Q: The target is a bacterial ester cyclase: MKRNTAPLLSFCAFLIAIFSCNNPSRNSSSMESNKLTDFGKNYAHAWCSQKPDSVAAFFAERGSLTVNNGTPAVGRTAIAKVAESFMTAFPDMIVNMDSIATTSRGVEFHWTLTGTNTGSNGTGKMVRISGVEIWQLDENGLVKESKGSFDSNEYNRQLQYGVDN

The starting minibinder is: MEVEEFSLEELARLYAEMIFAEIAGNEELKEKYLEIFRKYYEQGKLPPEFQEMYEEIQKAIEKQ

Predicted starting complex, target first:
């Protein structure tokens, strides 16, 4: 039995299979998933930045942001001003990415927002609201359209009574 | 009261405040801001980025 003379090619094939299991991020599908995850994390961090233009930069020049089928903010100037309104209302705002995935509807970005409504004419109450943005990306990977949704009745309740009431 | 002409930047802020009021369910404040945009639209003073959006809002209202 020639165990010590096993072909190096046979061992290399086994190592290649092991490396494929250990390094899925090297195939193009894994790189696309990592890019989307990084994009989503960076988008959420932009909402935490107190810099409204950082949020707008994720959108195409004529990109849109709509919340709960309401009036769309179209273009980076309008989107930056919406972000500024949130940042002013909630100076301590944190937005976390809960998940991100490509679906038949587009890219689903799931988020949780926390903040205290201490801005001008604020209620002083804490909110914790989860929701989704459904993105259509342009050919450059920027957000061409974002349709956001969350429970507006619960948001209003928390603005008045706080998270725990 | 002094009637001041809003700059492009100030209109963008007022538009965002209208959206923020809408998100918060403050329909009275939303309508107050919408009236400002209606006035500017009728005068041909709306920036291009708001003109299309206002026109779509008008169409939705007319179909109601």
């Amino acid at each position: 039995m020639k165990r010590n003379t096993a072909p190096l090619l046979s061992f290399c094939a086994f190592l290649i299979a092991i490396f494929s299991c250990n390094n899925p991020s090297r195939n193009s599908s894994s790189m696309e998933s990592n890019k989307l995850t990084d994009f989503g994390k960076n988008y959420a961090h932009a909402w935490c930045s107190q810099k409204p233009d950082s949020v707008a930069a994720f959108f195409a020049e004529r990109g849109s942001l709509t919340v709960n089928n309401g009036t769309p903010a179209v273009g980076r100037t309008a989107i930056a001003k919406v972000a500024e309104s949130f940042m002013t209302a909630f100076p301590d705002m944190i937005v976390n990415m809960d998940s991100i995935a490509t679906t038949s509807r587009g890219v689903e970005f799931h988020w949780t927002l926390t903040g205290t409504n201490t801005g001008s004419n604020g209620t002083g109450k804490m909110v914790r609201i989860s929701g989704v943005e459904i993105w259509q990306l342009d050919e450059n990977g920027l957000v061409k359209e974002s349709k956001g949704s969350f429970d507006s009745n619960e948001y209003n309740r928390q603005l008045q009574y706080g998270v725990d009431n | 009261m002094e009637v001041e002409e809003f700059s492009l930047e100030e209109l963008a802020r007022l538009y965002a405040e209208m959206i923020f009021a809408e998100i918060a369910g403050n329909e009275e404040l939303k309508e107050k801001y919408l009236e400002i945009f209606r006035k500017y639209y009728e005068q041909g003073k709306l920036p291009p980025e708001f003109q299309e959006m206002y026109e779509e809002i008008q169409k939705a209202i007319e179909k109601q």

A: All structures and binding effects discussed here are computed, not measured.

Q: The binder's I19, in its first helix, rests against target T71, A73 and V82. What is the predicted verdict on I19->V: a help, a hindrance, or neither?

A: A hindrance. The candidate has no reliable modelled placement on the target. Valine is a carbon shorter and may fill this spot less well in the starting arrangement.

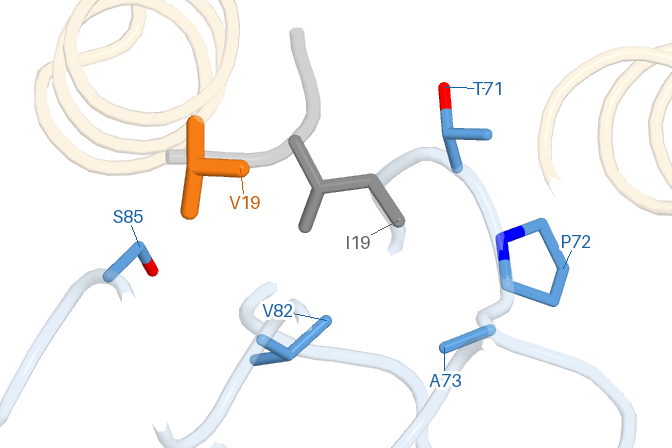
I19->V beside target T71, A73 and V82, with the old side chain gray, the new one orange and target residues blue. Throughout, dashed lines are the polar contacts of just the one model drawn; some don't hold up in repeat predictions, and the text doesn't count them.

Q: Binder A16 sits against target K81 and V82, and binder E17 hydrogen-bonds to target S85. Is predicted binding gained or reduced with A16->Y/E17->Y?

A: Reduced, and the docking becomes uncertain. A ring replacing alanine could crowd the target helix, or losing the glutamate's bond could matter; the two effects can't be separated.

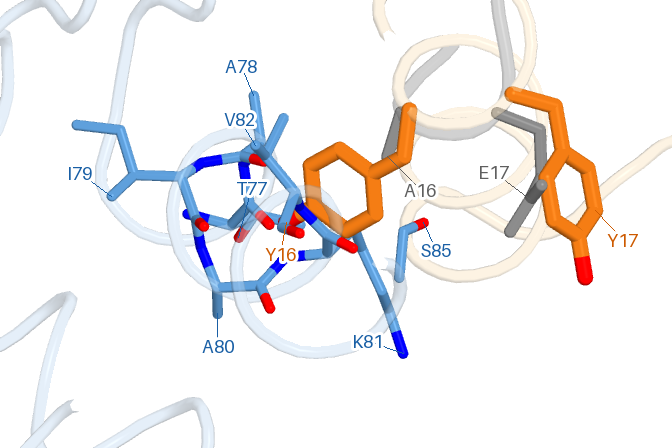
A16->Y/E17->Y laid onto the parent's pose, near target K81, V82 and S85.

Q: Is modelled binding tighter or looser after A16->R alone, at that same contact with target K81 and V82?

A: Looser, with no dependable binding geometry. Arginine brings a positive charge near K81, but the tyrosine candidate's loss suggests that limited room may be the shared problem.

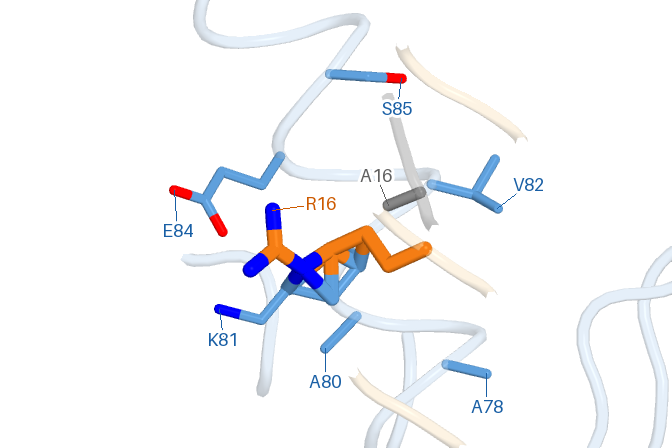
A16->R near target K81, V82 and E84.

Q: Binder R13 forms a salt bridge with target E84 while lying near the like-charged K81. How does R13->S/I19->A, which also trims the contact with target T71, A73 and V82, stack up against the parent in predicted binding?

A: Behind it, without a settled pose. Any relief of repulsion may be outweighed by losing the salt bridge, the nonpolar bulk at 19, or both.

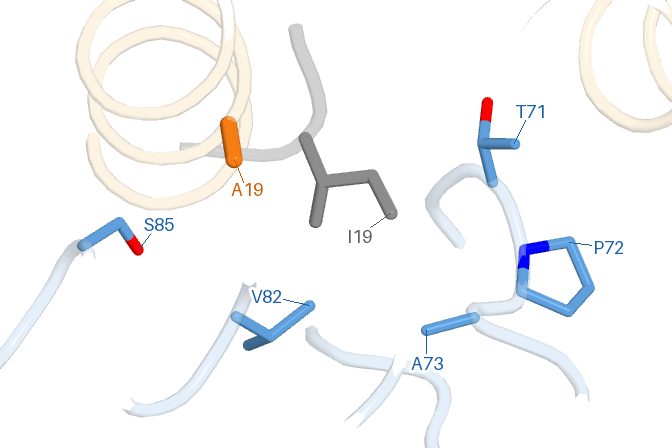
I19->A near target T71, A73 and V82.

Q: I19->E/P48->I changes that same nonpolar contact, plus a proline in the binder's third helix with no lasting target contact. Does it leave predicted affinity intact?

A: No, it drops, and the candidate can't be placed with confidence. Burying a charge against the target's V82 is plausibly costly, though the proline mutation could contribute.

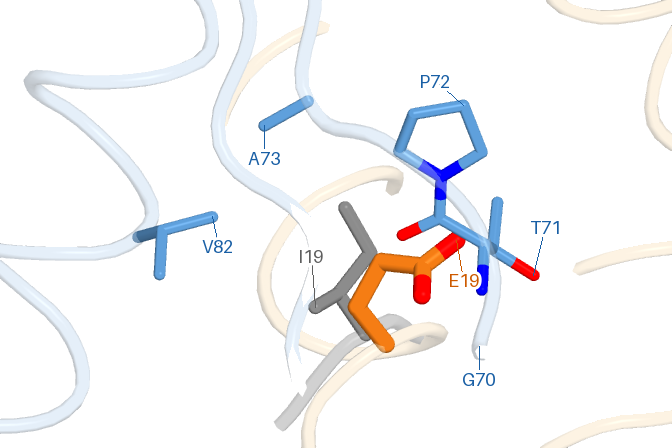
I19->E laid onto the parent's pose, near target T71, A73 and V82.

Q: I19->F/K30->E puts a ring at that spot and reverses a second-helix charge that has no regular target partner. Is it a predicted help, a hindrance, or neither?

A: A hindrance, again with uncertain docking. Phenylalanine may be too large for the space by the target's T71 and V82, but its effect isn't isolated.

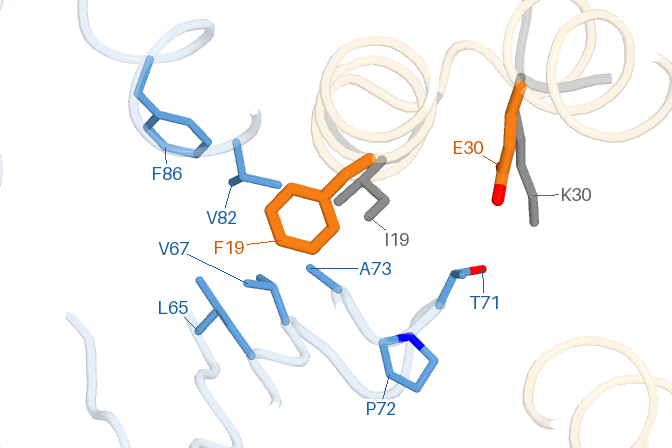
I19->F/K30->E, with target V67, T71, V82 and F86 drawn.

Q: Binder A12 only grazes target T77 and K81, and A60, in the third helix, makes no sustained contact. Is computed binding gained or reduced with A12->S/A60->H?

A: Gained, so this becomes the parent. S12 hydrogen-bonds to target K81, while H60 bonds to the backbone of target N69 and lies against G70 and T71. The pose shifts too: binder Y15 leaves target T71 and P72 for K81, and binder A16 moves from K81 to E84 and S85. Polar anchors on both a target helix and a loop may explain the gain, though neither mutation earns separate credit.

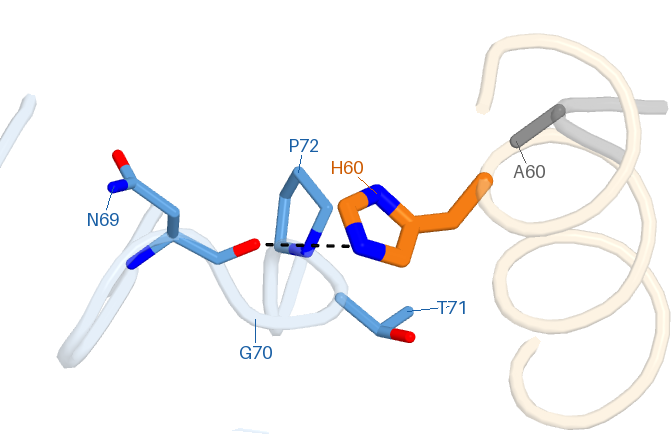
A60->H near target N69, G70 and T71, with the old binder laid onto the new pose.

Q: Y33, in the binder's second helix, has no persistent target contact. Is predicted binding tighter or looser after Y33->W?

A: Looser. Tryptophan makes no steady contact either, so the interface doesn't explain it. The larger ring might disturb the binder's own packing.

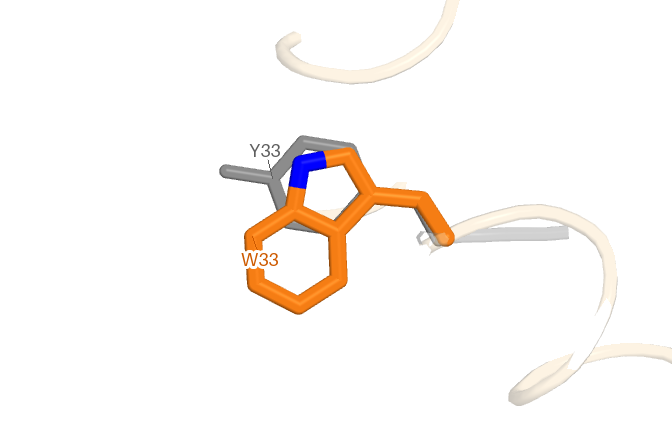
Y33->W, with the old binder laid onto the new pose and no target residue close enough to draw.

Q: Binder A24, in the first helix, touches target Y155 and makes a backbone hydrogen bond to N156. How does A24->N compare with the parent in modelled binding?

A: Roughly level, so the parent stays. Asparagine keeps the Y155 contact and hydrogen-bonds to it, but the bond to N156 goes, as does binder I23's backbone bond to target N68. With other contacts also rearranging, gains and losses seem to cancel.

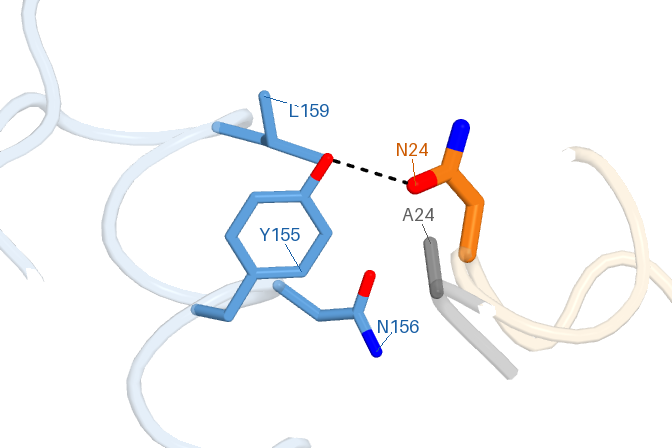
A24->N near target Y155 and N156.

Q: Does A24->T, at the same spot by target Y155 and N156, leave predicted affinity intact?

A: It actually increases greatly, and the mutation is carried forward. Threonine keeps both the Y155 contact and the backbone bond to N156, while binder F20 loses touch with target F90. Those contacts don't account for so large a gain. Perhaps a compact, branched side chain fits the aromatic ring more snugly.

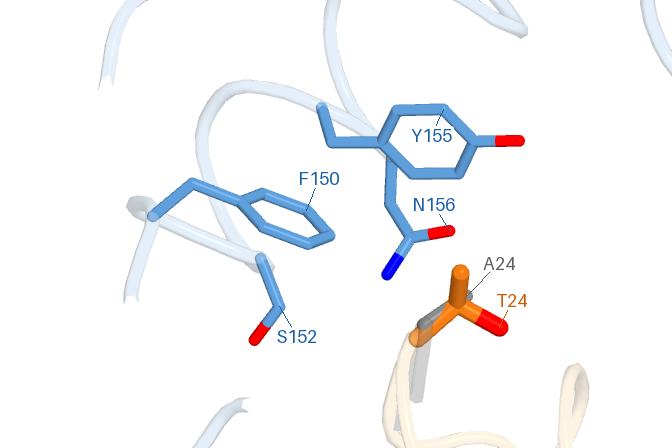
A24->T near target F150, Y155 and N156.

Q: Binder S12 hydrogen-bonds to target K81. Binder I23 nestles against target V67, F86 and F150, with a backbone bond to N68. What is the predicted verdict on S12->W/I23->L?

A: A large hindrance. W12 lies across target T77, A78 and K81 without serine's bond. L23 keeps its nonpolar partners but loses N68, and binder H60 lets go of target N69 and G70. The extra surface apparently can't replace those polar anchors, though either mutation could be responsible.

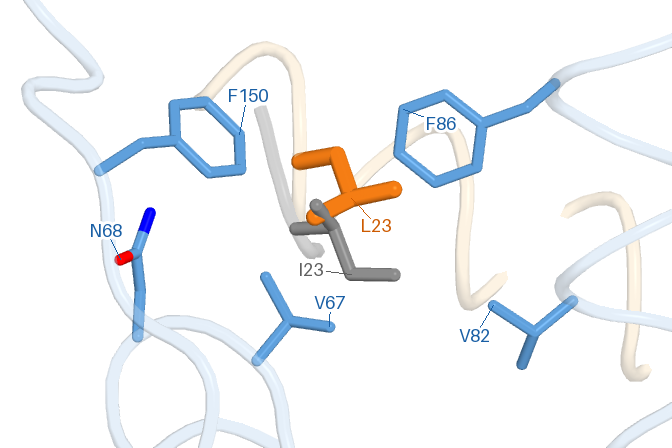
I23->L near target V67, N68, F86 and F150.

Q: In this parent, binder I19 leans only on target V82, and K30 has no stable target contact. Is predicted binding gained or reduced with I19->V/K30->F?

A: Gained, and both are kept. V19 touches target V82 and S85, binder S12 adds a backbone bond to K81, and binder E56 loses target V74. F30 has no lasting target partner. Valine alone lowered predicted binding in the starting design, so either the shifted pose and intervening mutations now suit it, or F30 helps indirectly.

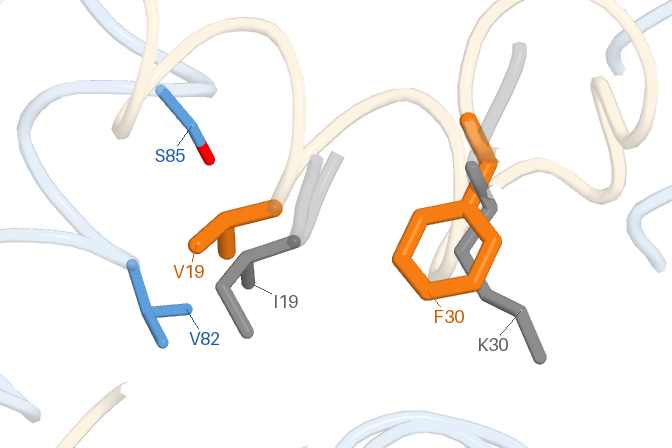
I19->V/K30->F, with target V82 and S85 drawn.

Q: Binder F6, in a loop, makes no regular target contact, and F50, in the third helix, just brushes target K81. Is computed binding tighter or looser after F6->Y/F50->L?

A: Neither, really, and the parent stands. Neither new residue engages the target steadily. Binder E52 loses its salt bridge to target R62, suggesting that this pairing isn't essential.

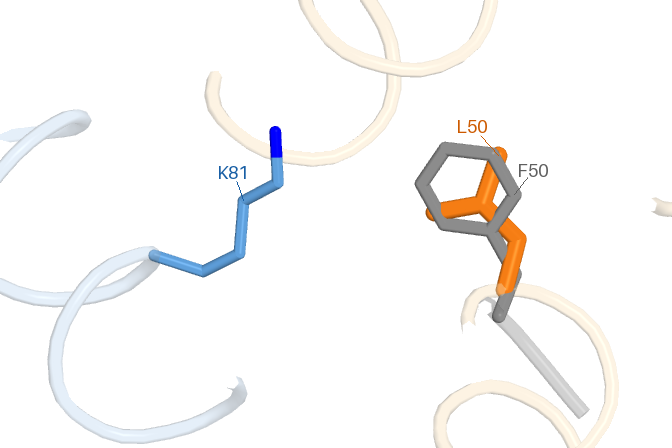
F50->L near target K81.

Q: Binder S12 now holds target K81 through side chain and backbone, and I23 still meets target V67, F86, F150 and N68. How does S12->G/I23->V stack up against the parent in predicted binding?

A: Far behind it. Glycine loses the bonds and only skims target K81 and E84. Valine keeps V67, F86 and N68 but no longer reaches F150. A lost anchor, thinner packing and glycine's tendency to destabilize helices could all contribute.

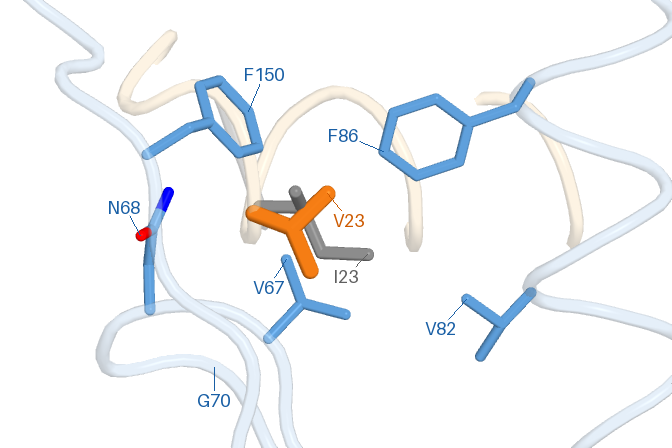
I23->V near target V67, N68, F86 and F150.

Q: I61, late in the binder's third helix, doesn't consistently touch the target. Does I61->L leave modelled affinity intact?

A: Yes, it is about the same, and the parent is retained. Leucine also stays off the interface, where a similar nonpolar side chain would be expected to matter little.

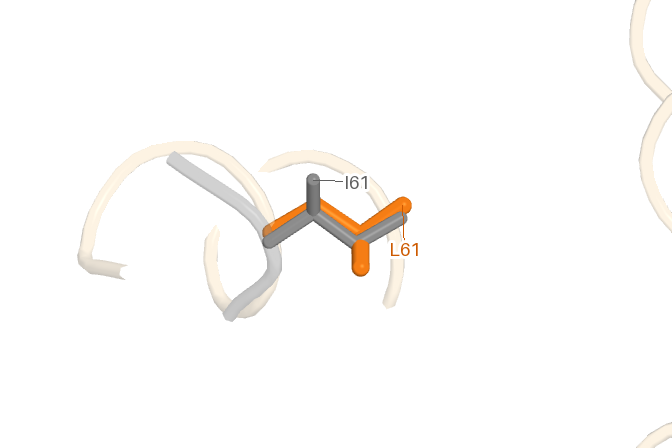
I61->L, with no target residue near enough to draw.

Q: Binder F20 presses against target S85, F86, A89 and Y155, and binder I57 against target T71. Is F20->W/I57->L a predicted help, a hindrance, or neither?

A: Neither, really, so it isn't adopted. W20 keeps those partners, reaches target F90 and hydrogen-bonds to Y155, while L57 still meets T71. Binder I23 loses target F86, however, so the larger ring may be trading one contact for another.

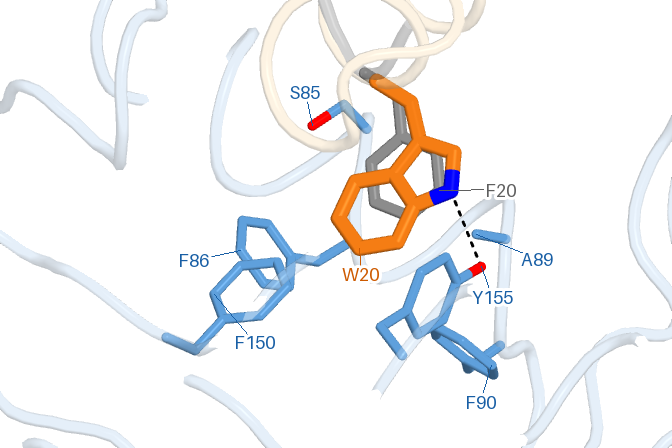
F20->W near target S85, F86, A89, F90 and Y155.

Q: Which design comes out best overall?

A: The one carrying A12->S/I19->V/A24->T/K30->F/A60->H, with a confidently modelled interface and predicted binding far better than the start: MEVEEFSLEELSRLYAEMVFAEITGNEELFEKYLEIFRKYYEQGKLPPEFQEMYEEIQKHIEKQ

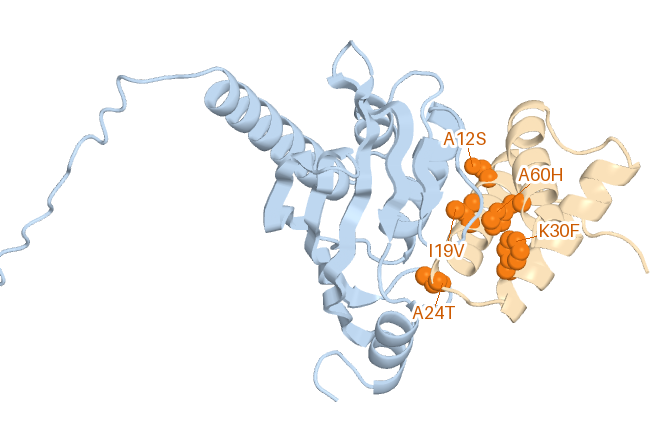
The whole final complex, with the target pale blue, the binder pale orange and side chains that differ from the start as orange spheres.

Q: What does this target want from a binder?

A: The predictions favor a first helix with a nonpolar center and polar anchors. Binder position 20 suits an aromatic ring against target F86, A89 and Y155, and 23 suits isoleucine against V67, F86 and F150. Threonine at 24, beside target Y155 and N156, gives the clearest gain from a single mutation. Position 16 appears to need a small residue, and 19 a modest branched one against target V82, with the choice of valine or isoleucine depending on context.

Around that center, the favored design has serine at 12 bonding to target K81, glutamate at 22 bonding to target T71, and histidine at 60 reaching the target's N69 backbone. Binder Y15 and M53 flank target K81, and I57 covers T71, though these and E22 are never varied alone.

The predictions discourage bulk at 16, tryptophan at 33, and alanine, glutamate or phenylalanine at 19, although those three appear only in pairs on the starting design. Above all, they disfavor replacing S12 and I23 together, and additional contacts are not by themselves a sign of tighter predicted binding.